# Designing a minibinder against a heavy-metal-associated domain

Our target is a heavy-metal-associated domain-containing protein from a Saprospiraceae bacterium.

Target sequence: MNMEIKVENIKCNGCAHSIKTGLMKIDGIKEVDVDIEHGSIRIDCMENLDRDIITSKLHSMGYPEPGKGSGLTTATSFVSCMIGRVTS

Starting binder: QDEEELMEEIKANPEAREIIYDMGAAVELLQDGGKKNKRKRLRRVRKLLESGKEKAKKAKEKIKNDEKKKLLYKVLSLIIENFDQMLKSLP

Predicted starting complex, target first:
Amino acid sequence: MNMEIKVENIKCNGCAHSIKTGLMKIDGIKEVDVDIEHGSIRIDCMENLDRDIITSKLHSMGYPEPGKGSGLTTATSFVSCMIGRVTS
Amino acid sequence: QDEEELMEEIKANPEAREIIYDMGAAVELLQDGGKKNKRKRLRRVRKLLESGKEKAKKAKEKIKNDEKKKLLYKVLSLIIENFDQMLKSLP
Repeated sequence: MNMEIKVENIKCNGCAHSIKTGLMKIDGIKEVDVDIEHGSIRIDCMENLDRDIITSKLHSMGYPEPGKGSGLTTATSFVSCMIGRVTS
Repeated sequence: QDEEELMEEIKANPEAREIIYDMGAAVELLQDGGKKNKRKRLRRVRKLLESGKEKAKKAKEKIKNDEKKKLLYKVLSLIIENFDQMLKSLP
């Protein structure tokens, strides 16, 4: 099935790399496509995969759903993006 | 070393974790749109950014010769650059 999840804090290819890498570790995810310009993530996954598992992972990486962010999630996203840049 | 391992290494390091908290507190104060005490709030933001930058420099120095932490070293360099950019953007 296909999901689309909108999040805050996606700004660069480093962010996209970190998100793709982190989400692909979740069992049942087949493909992840990150749209940097629109701040959205398209996910191809198993039919019974819980959306909350995905959004919780994204939040822990600094990519909360709109309106659920904080200074801490923003700072976490900077680190996630930097990690993505140095590992890509 | 993959991205998840590197993030966990950063979160497990007390100095690196405090750097993230300092940056987060600064960002939180910057997002506060209140007009009251704006100059006092900006002085606190600057102090937090300078504190976090100093912690990042110390953490980077401690691992500069550790071949197993080359990726962490590079991330700390980017963190320092980010603090510098945030400091330059303050009024």

Every structure and outcome we discuss is a computed prediction, plausible but untested by measurement.

## Around the target's Val79, Met82 and Ile83

We begin in the binder's second helix. Under Ile19→Ala, predicted binding to the target is better. Neither side chain makes steady contact with the target, so the effect is probably indirect, perhaps a change in how the helices settle. Elsewhere, binder Ile79 gains contact with target Val79, while binder Lys11 loses its hydrogen bond to the backbone of target Ser60. This variant becomes the current lead.

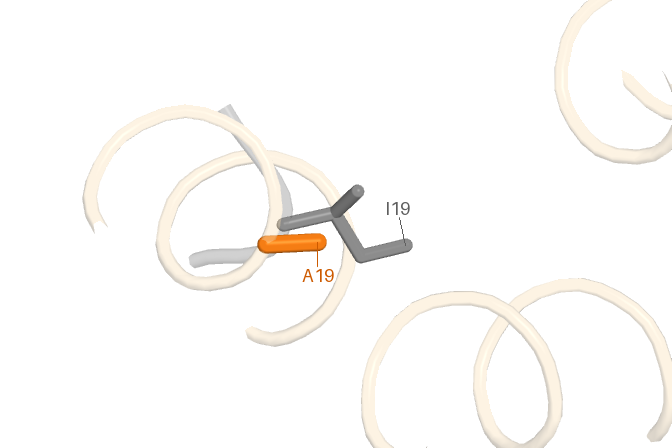
Ile19→Ala, with the old side chain gray and the new one orange; target residues, blue in these close-ups, are too distant to appear here. The close-ups each come from a single predicted structure, whose polar contacts are dashed; a bond that most other predictions lack is treated as absent in the text.

Next comes the fourth helix. Provided Leu78→Ile/Asn82→Gln is present, the binder's hold is expected to loosen. Ile78 keeps target Met82 but gives up target Arg85, and Gln82 trades Met82 for target Phe78. Binder Ile79 also loses Met82. Thinner cover over that methionine may be the cost, though we cannot separate the two substitutions. We keep neither.

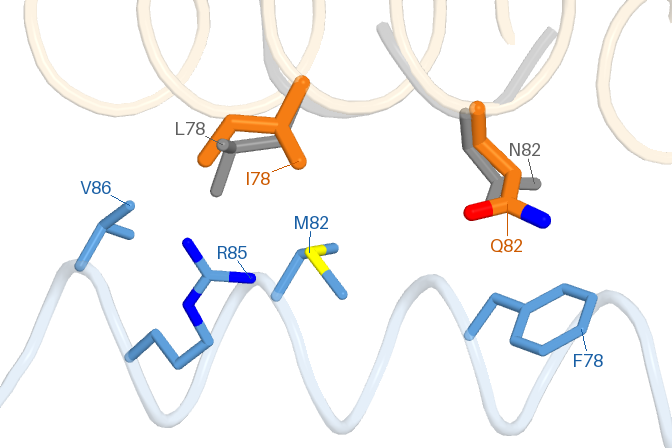
Leu78→Ile/Asn82→Gln beside target Phe78, Met82, Arg85 and Val86.

In the first helix we try Leu6→Ile, and the predicted affinity seems the same as the current lead's. Either hydrophobic side chain rests against target Ile83, although binder Ile10 now loses touch with that residue. Leu6 stays.

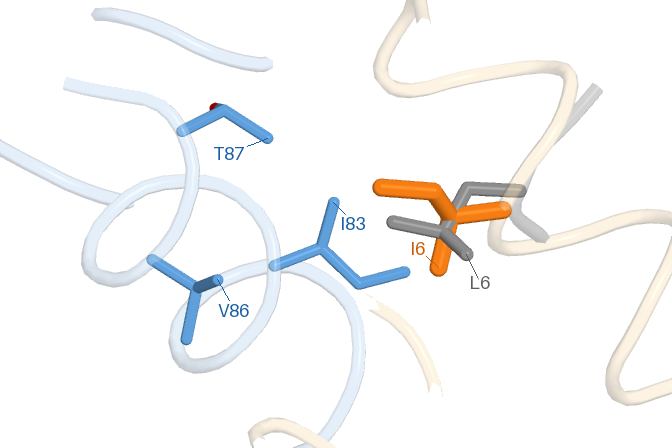
Leu6→Ile beside target Ile83, Val86 and Thr87.

## The target surface from Gly71 to Ile83

Next to the current lead, the Gly24→Ala/Asn82→Lys variant is predicted to bind better. In the binder's second helix, Gly24 only grazes target Gly71, Leu72 and Ala75, whereas alanine's methyl group settles against Gly71 and Leu72. Alanine also favors a helix more than glycine does. In the fourth helix, Lys82 keeps target Met82 and adds target Phe78, plausibly using its long hydrocarbon stem. Either substitution could be responsible, and both join the current lead.

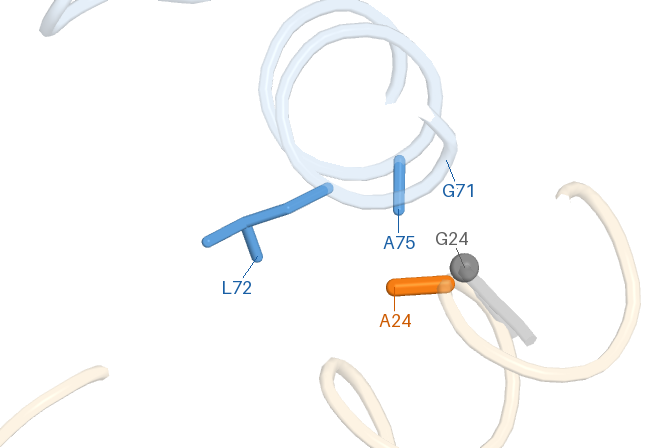
Gly24→Ala beside target Gly71, Leu72 and Ala75.

Under Met7→Ile/Leu78→Ile, predicted binding is far worse, and no reliable arrangement of the complex emerges. In the current lead, Met7 of the first helix lies across target Val79, Ser80 and Ile83, while Leu78 meets target Met82 and Arg85. Isoleucine branches right beside the backbone and may fit these helical sites poorly. Ile78 has now appeared in two weaker variants, but never alone. We drop the pair.

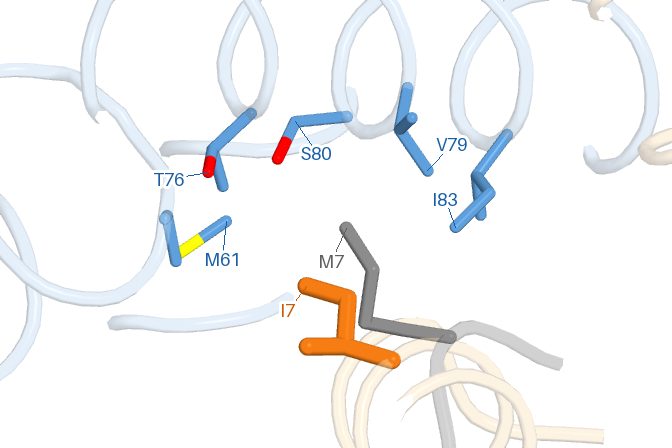
Met7→Ile beside target Met61, Thr76, Val79, Ser80 and Ile83.

With Met23→Val/Ala24→Tyr in the second helix, the hold is expected to loosen drastically, and the binder's placement is again uncertain. Valine probably lacks the reach that takes Met23 to target Ala75 and Phe78. Tyrosine, meanwhile, may be too bulky for the space Ala24 occupies against target Gly71 and Leu72. Either could account for the result, and the current lead stands.

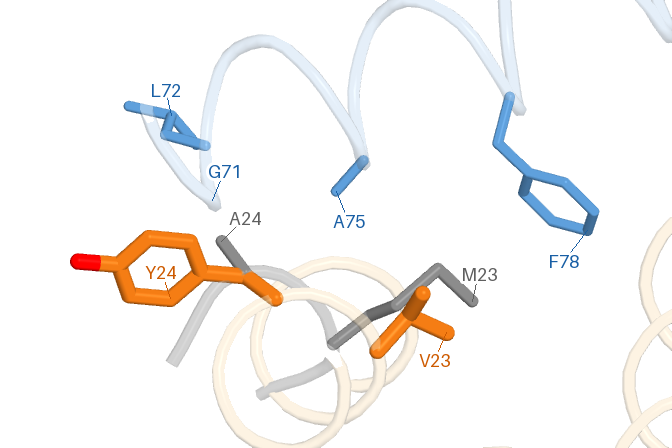
Met23→Val/Ala24→Tyr beside target Gly71, Leu72, Ala75 and Phe78.

## The binder's fourth helix

Now take Lys82→Arg, whose computed affinity appears to match the current lead's. Arginine touches target Phe78 and Met82 just as lysine does. Both offer a long stem with a positive tip, which may be why they are interchangeable here. We stay with lysine.

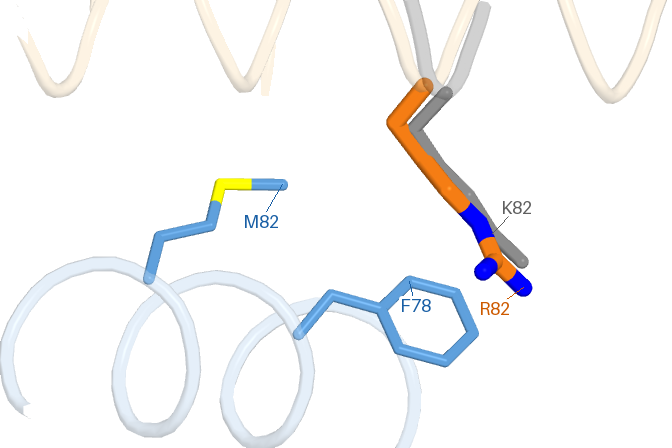
Lys82→Arg beside target Phe78 and Met82.

Compared with the current lead, the Ile79→Leu variant binds about equally well in the prediction. Leucine keeps target Met82 but lets go of target Val79. That contact, which appeared in our first step, therefore seems an unlikely explanation for the gain we saw there. Ile79 remains.

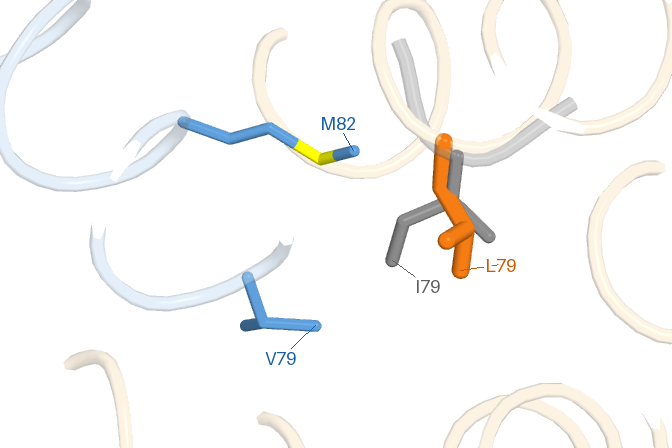
Ile79→Leu beside target Val79 and Met82.

Under Lys74→Arg, modelled binding is essentially unaffected. Both side chains lean on target Val86, a nonpolar partner that presumably has little preference between their charged ends. We retain Lys74.

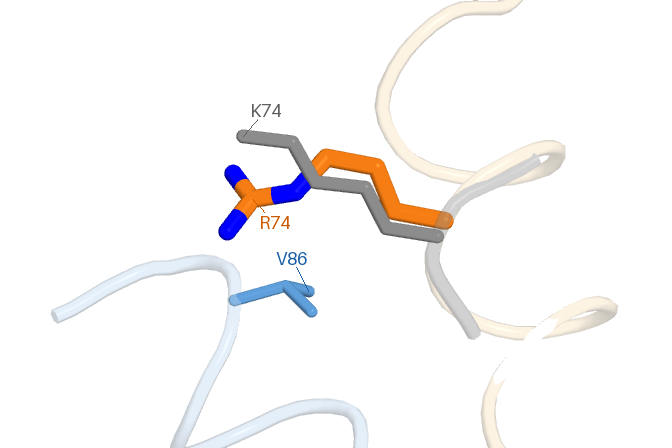
Lys74→Arg beside target Val86.

## The first two helices and the edges of the interface

Provided Lys11→Ile/Ala24→Leu is present, the predicted hold loosens sharply, leaving no dependable picture of the complex. Lys11, in the binder's first helix, only brushes target Ser60, while Ala24 sits directly against target Gly71 and Leu72. Crowding at position 24 is the likelier cause, and it would fit the tyrosine result too. Still, both larger residues arrived with a second substitution, so this is an inference. We discard the pair.

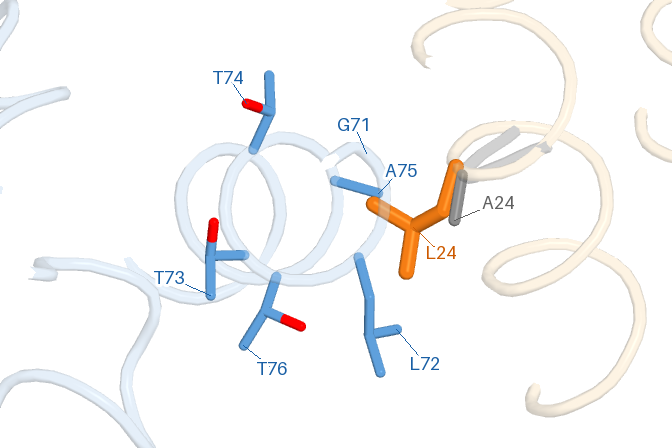
Ala24→Leu, with the variant laid onto the earlier design's pose, beside target residues Gly71 through Thr76.

We return to Leu6→Ile, now with Ala24 and Lys82 in place, and predicted affinity again looks unchanged. As before, position 6 keeps target Ile83 while binder Ile10 loses it. The site seems to accept either shape, and we leave the leucine.

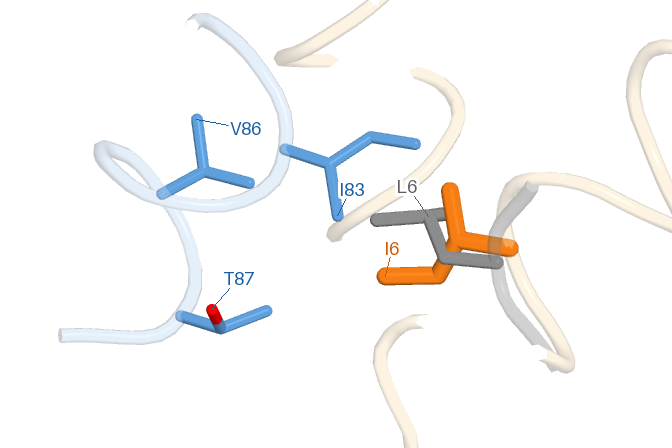
Leu6→Ile beside target Ile83, Val86 and Thr87.

Next to the current lead, Glu4→Arg/Glu28→Leu is predicted to bind about as well. Look at what it gives up. Glu4, in the first helix, forms salt bridges with target Lys25 and Lys57, whereas arginine puts a like charge near Lys57. Glu28, in the second helix, hydrogen-bonds to the backbone of target Gly71, a residue that leucine hardly reaches. The contacts alone don't explain the even result, though polar interactions exposed to water often contribute little. Both glutamates stay.

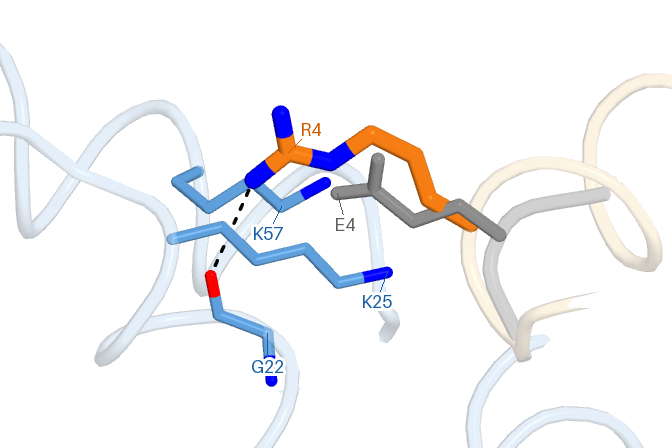
Glu4→Arg beside target Gly22, Lys25 and Lys57.

Under Leu71→Val, binding is computed to be much the same. Both side chains only skim target Val86 and Thr87, so shortening this binder residue probably leaves little to lose. The current lead is unchanged.

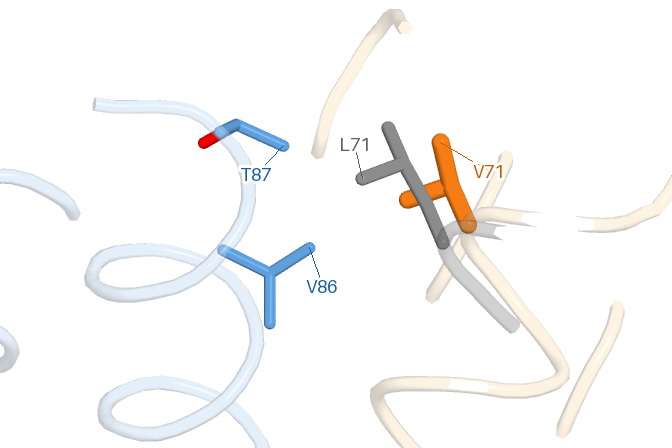
Leu71→Val beside target Val86 and Thr87.

With Glu3→Lys/Met7→Leu in the first helix, the binder's grip is expected to hold. Lys3 keeps a hydrogen bond to target His17 and contact with target Thr21, and bonds to the backbone of target Thr87, but loses target Ser18 and Ile83. Leu7 keeps Ile83 and exchanges target Val79 and Ser80 for Met61.

Elsewhere, binder Lys11 regains its bond to the target's Ser60 backbone, while binder Val75 and Leu78 lose target Val86 and Arg85, respectively. Gains and losses may simply balance, and we adopt neither substitution.

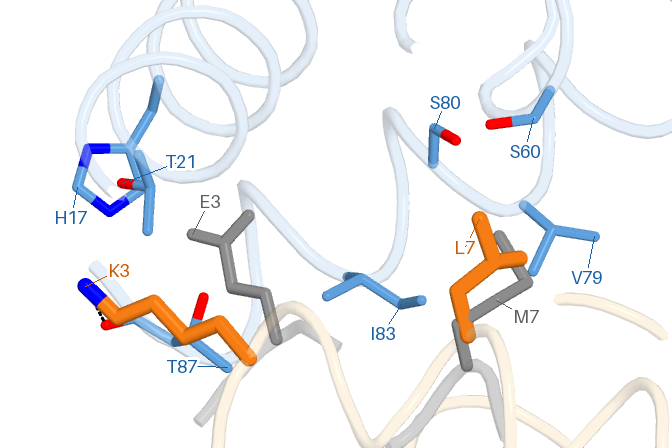
Glu3→Lys/Met7→Leu beside target His17, Thr21, Val79, Ser80, Ile83 and Thr87.

## The binder's second helix

Consider Met23→Ala, whose predicted affinity comes out far lower than the current lead's. Methionine spans target Ala75 and Phe78, but alanine loses the aromatic ring and scarcely meets Ala75. Binder Glu3 also loses its hydrogen bond to target Ser18. Because this substitution stands alone, it is our clearest evidence for a long hydrophobic side chain at position 23, and it agrees with the earlier valine variant. Met23 stays.

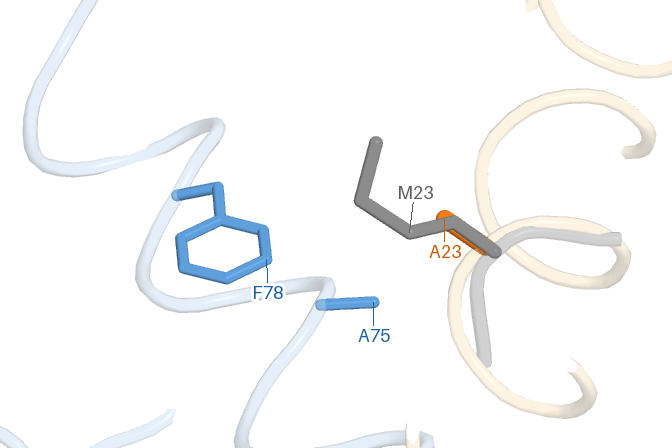
Met23→Ala beside target Ala75 and Phe78.

Against the current lead, the Glu28→Ile variant is predicted to bind worse. Isoleucine presses against target Gly71 but cannot make glutamate's hydrogen bond to the backbone there. Yet leucine also lost that bond, alongside Glu4→Arg, with no net penalty. Isoleucine's branching near the backbone may therefore be part of the problem. We keep Glu28.

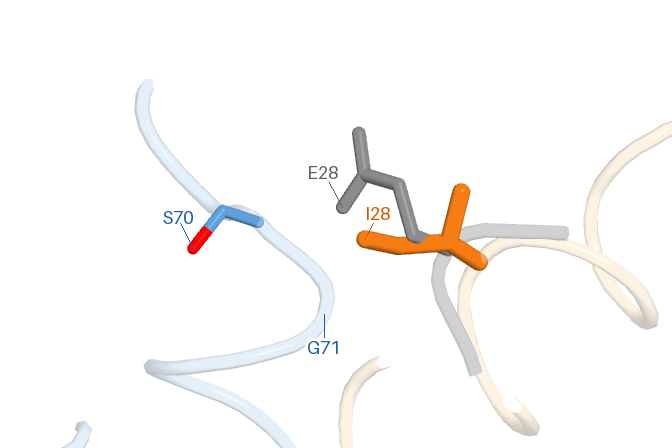
Glu28→Ile beside target Ser70 and Gly71.

## The interface as a whole

Our best design carries Ile19→Ala/Gly24→Ala/Asn82→Lys. It is predicted to bind far better than the starting binder, and its interface is modelled with confidence.

Final binder: QDEEELMEEIKANPEAREAIYDMAAAVELLQDGGKKNKRKRLRRVRKLLESGKEKAKKAKEKIKNDEKKKLLYKVLSLIIEKFDQMLKSLP

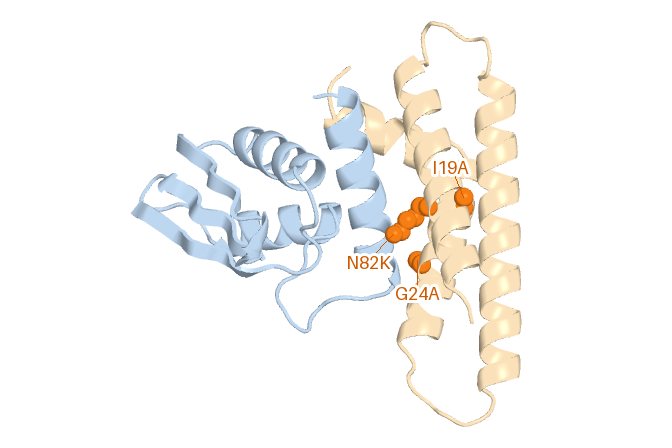
The whole final complex, with the target pale blue, the binder pale orange and the side chains that differ from the start as orange spheres.

So what does this target want? The predictions favor hydrophobic cover along its helical stretch from Gly71 to Thr87. On the binder, that means a long side chain like Met23 reaching target Phe78, with a small one like Ala24 against target Gly71 and Leu72. They also favor alanine over isoleucine at binder position 19, away from direct contact.

Around target Met82, the favored binder residues are leucine at 78, isoleucine or leucine at 79, and lysine or arginine at 82. Target Ile83 accepts leucine or isoleucine at binder position 6, and methionine at 7, or leucine there when paired with Lys3. The binder's charged positions 3, 4 and 74 appear more forgiving in the variants tried.

The predictions argue against shortening Met23 or placing isoleucine at binder position 28. With less certainty, because these substitutions came in pairs, they also disfavor bulky residues at 24 and isoleucine at 7 or 78.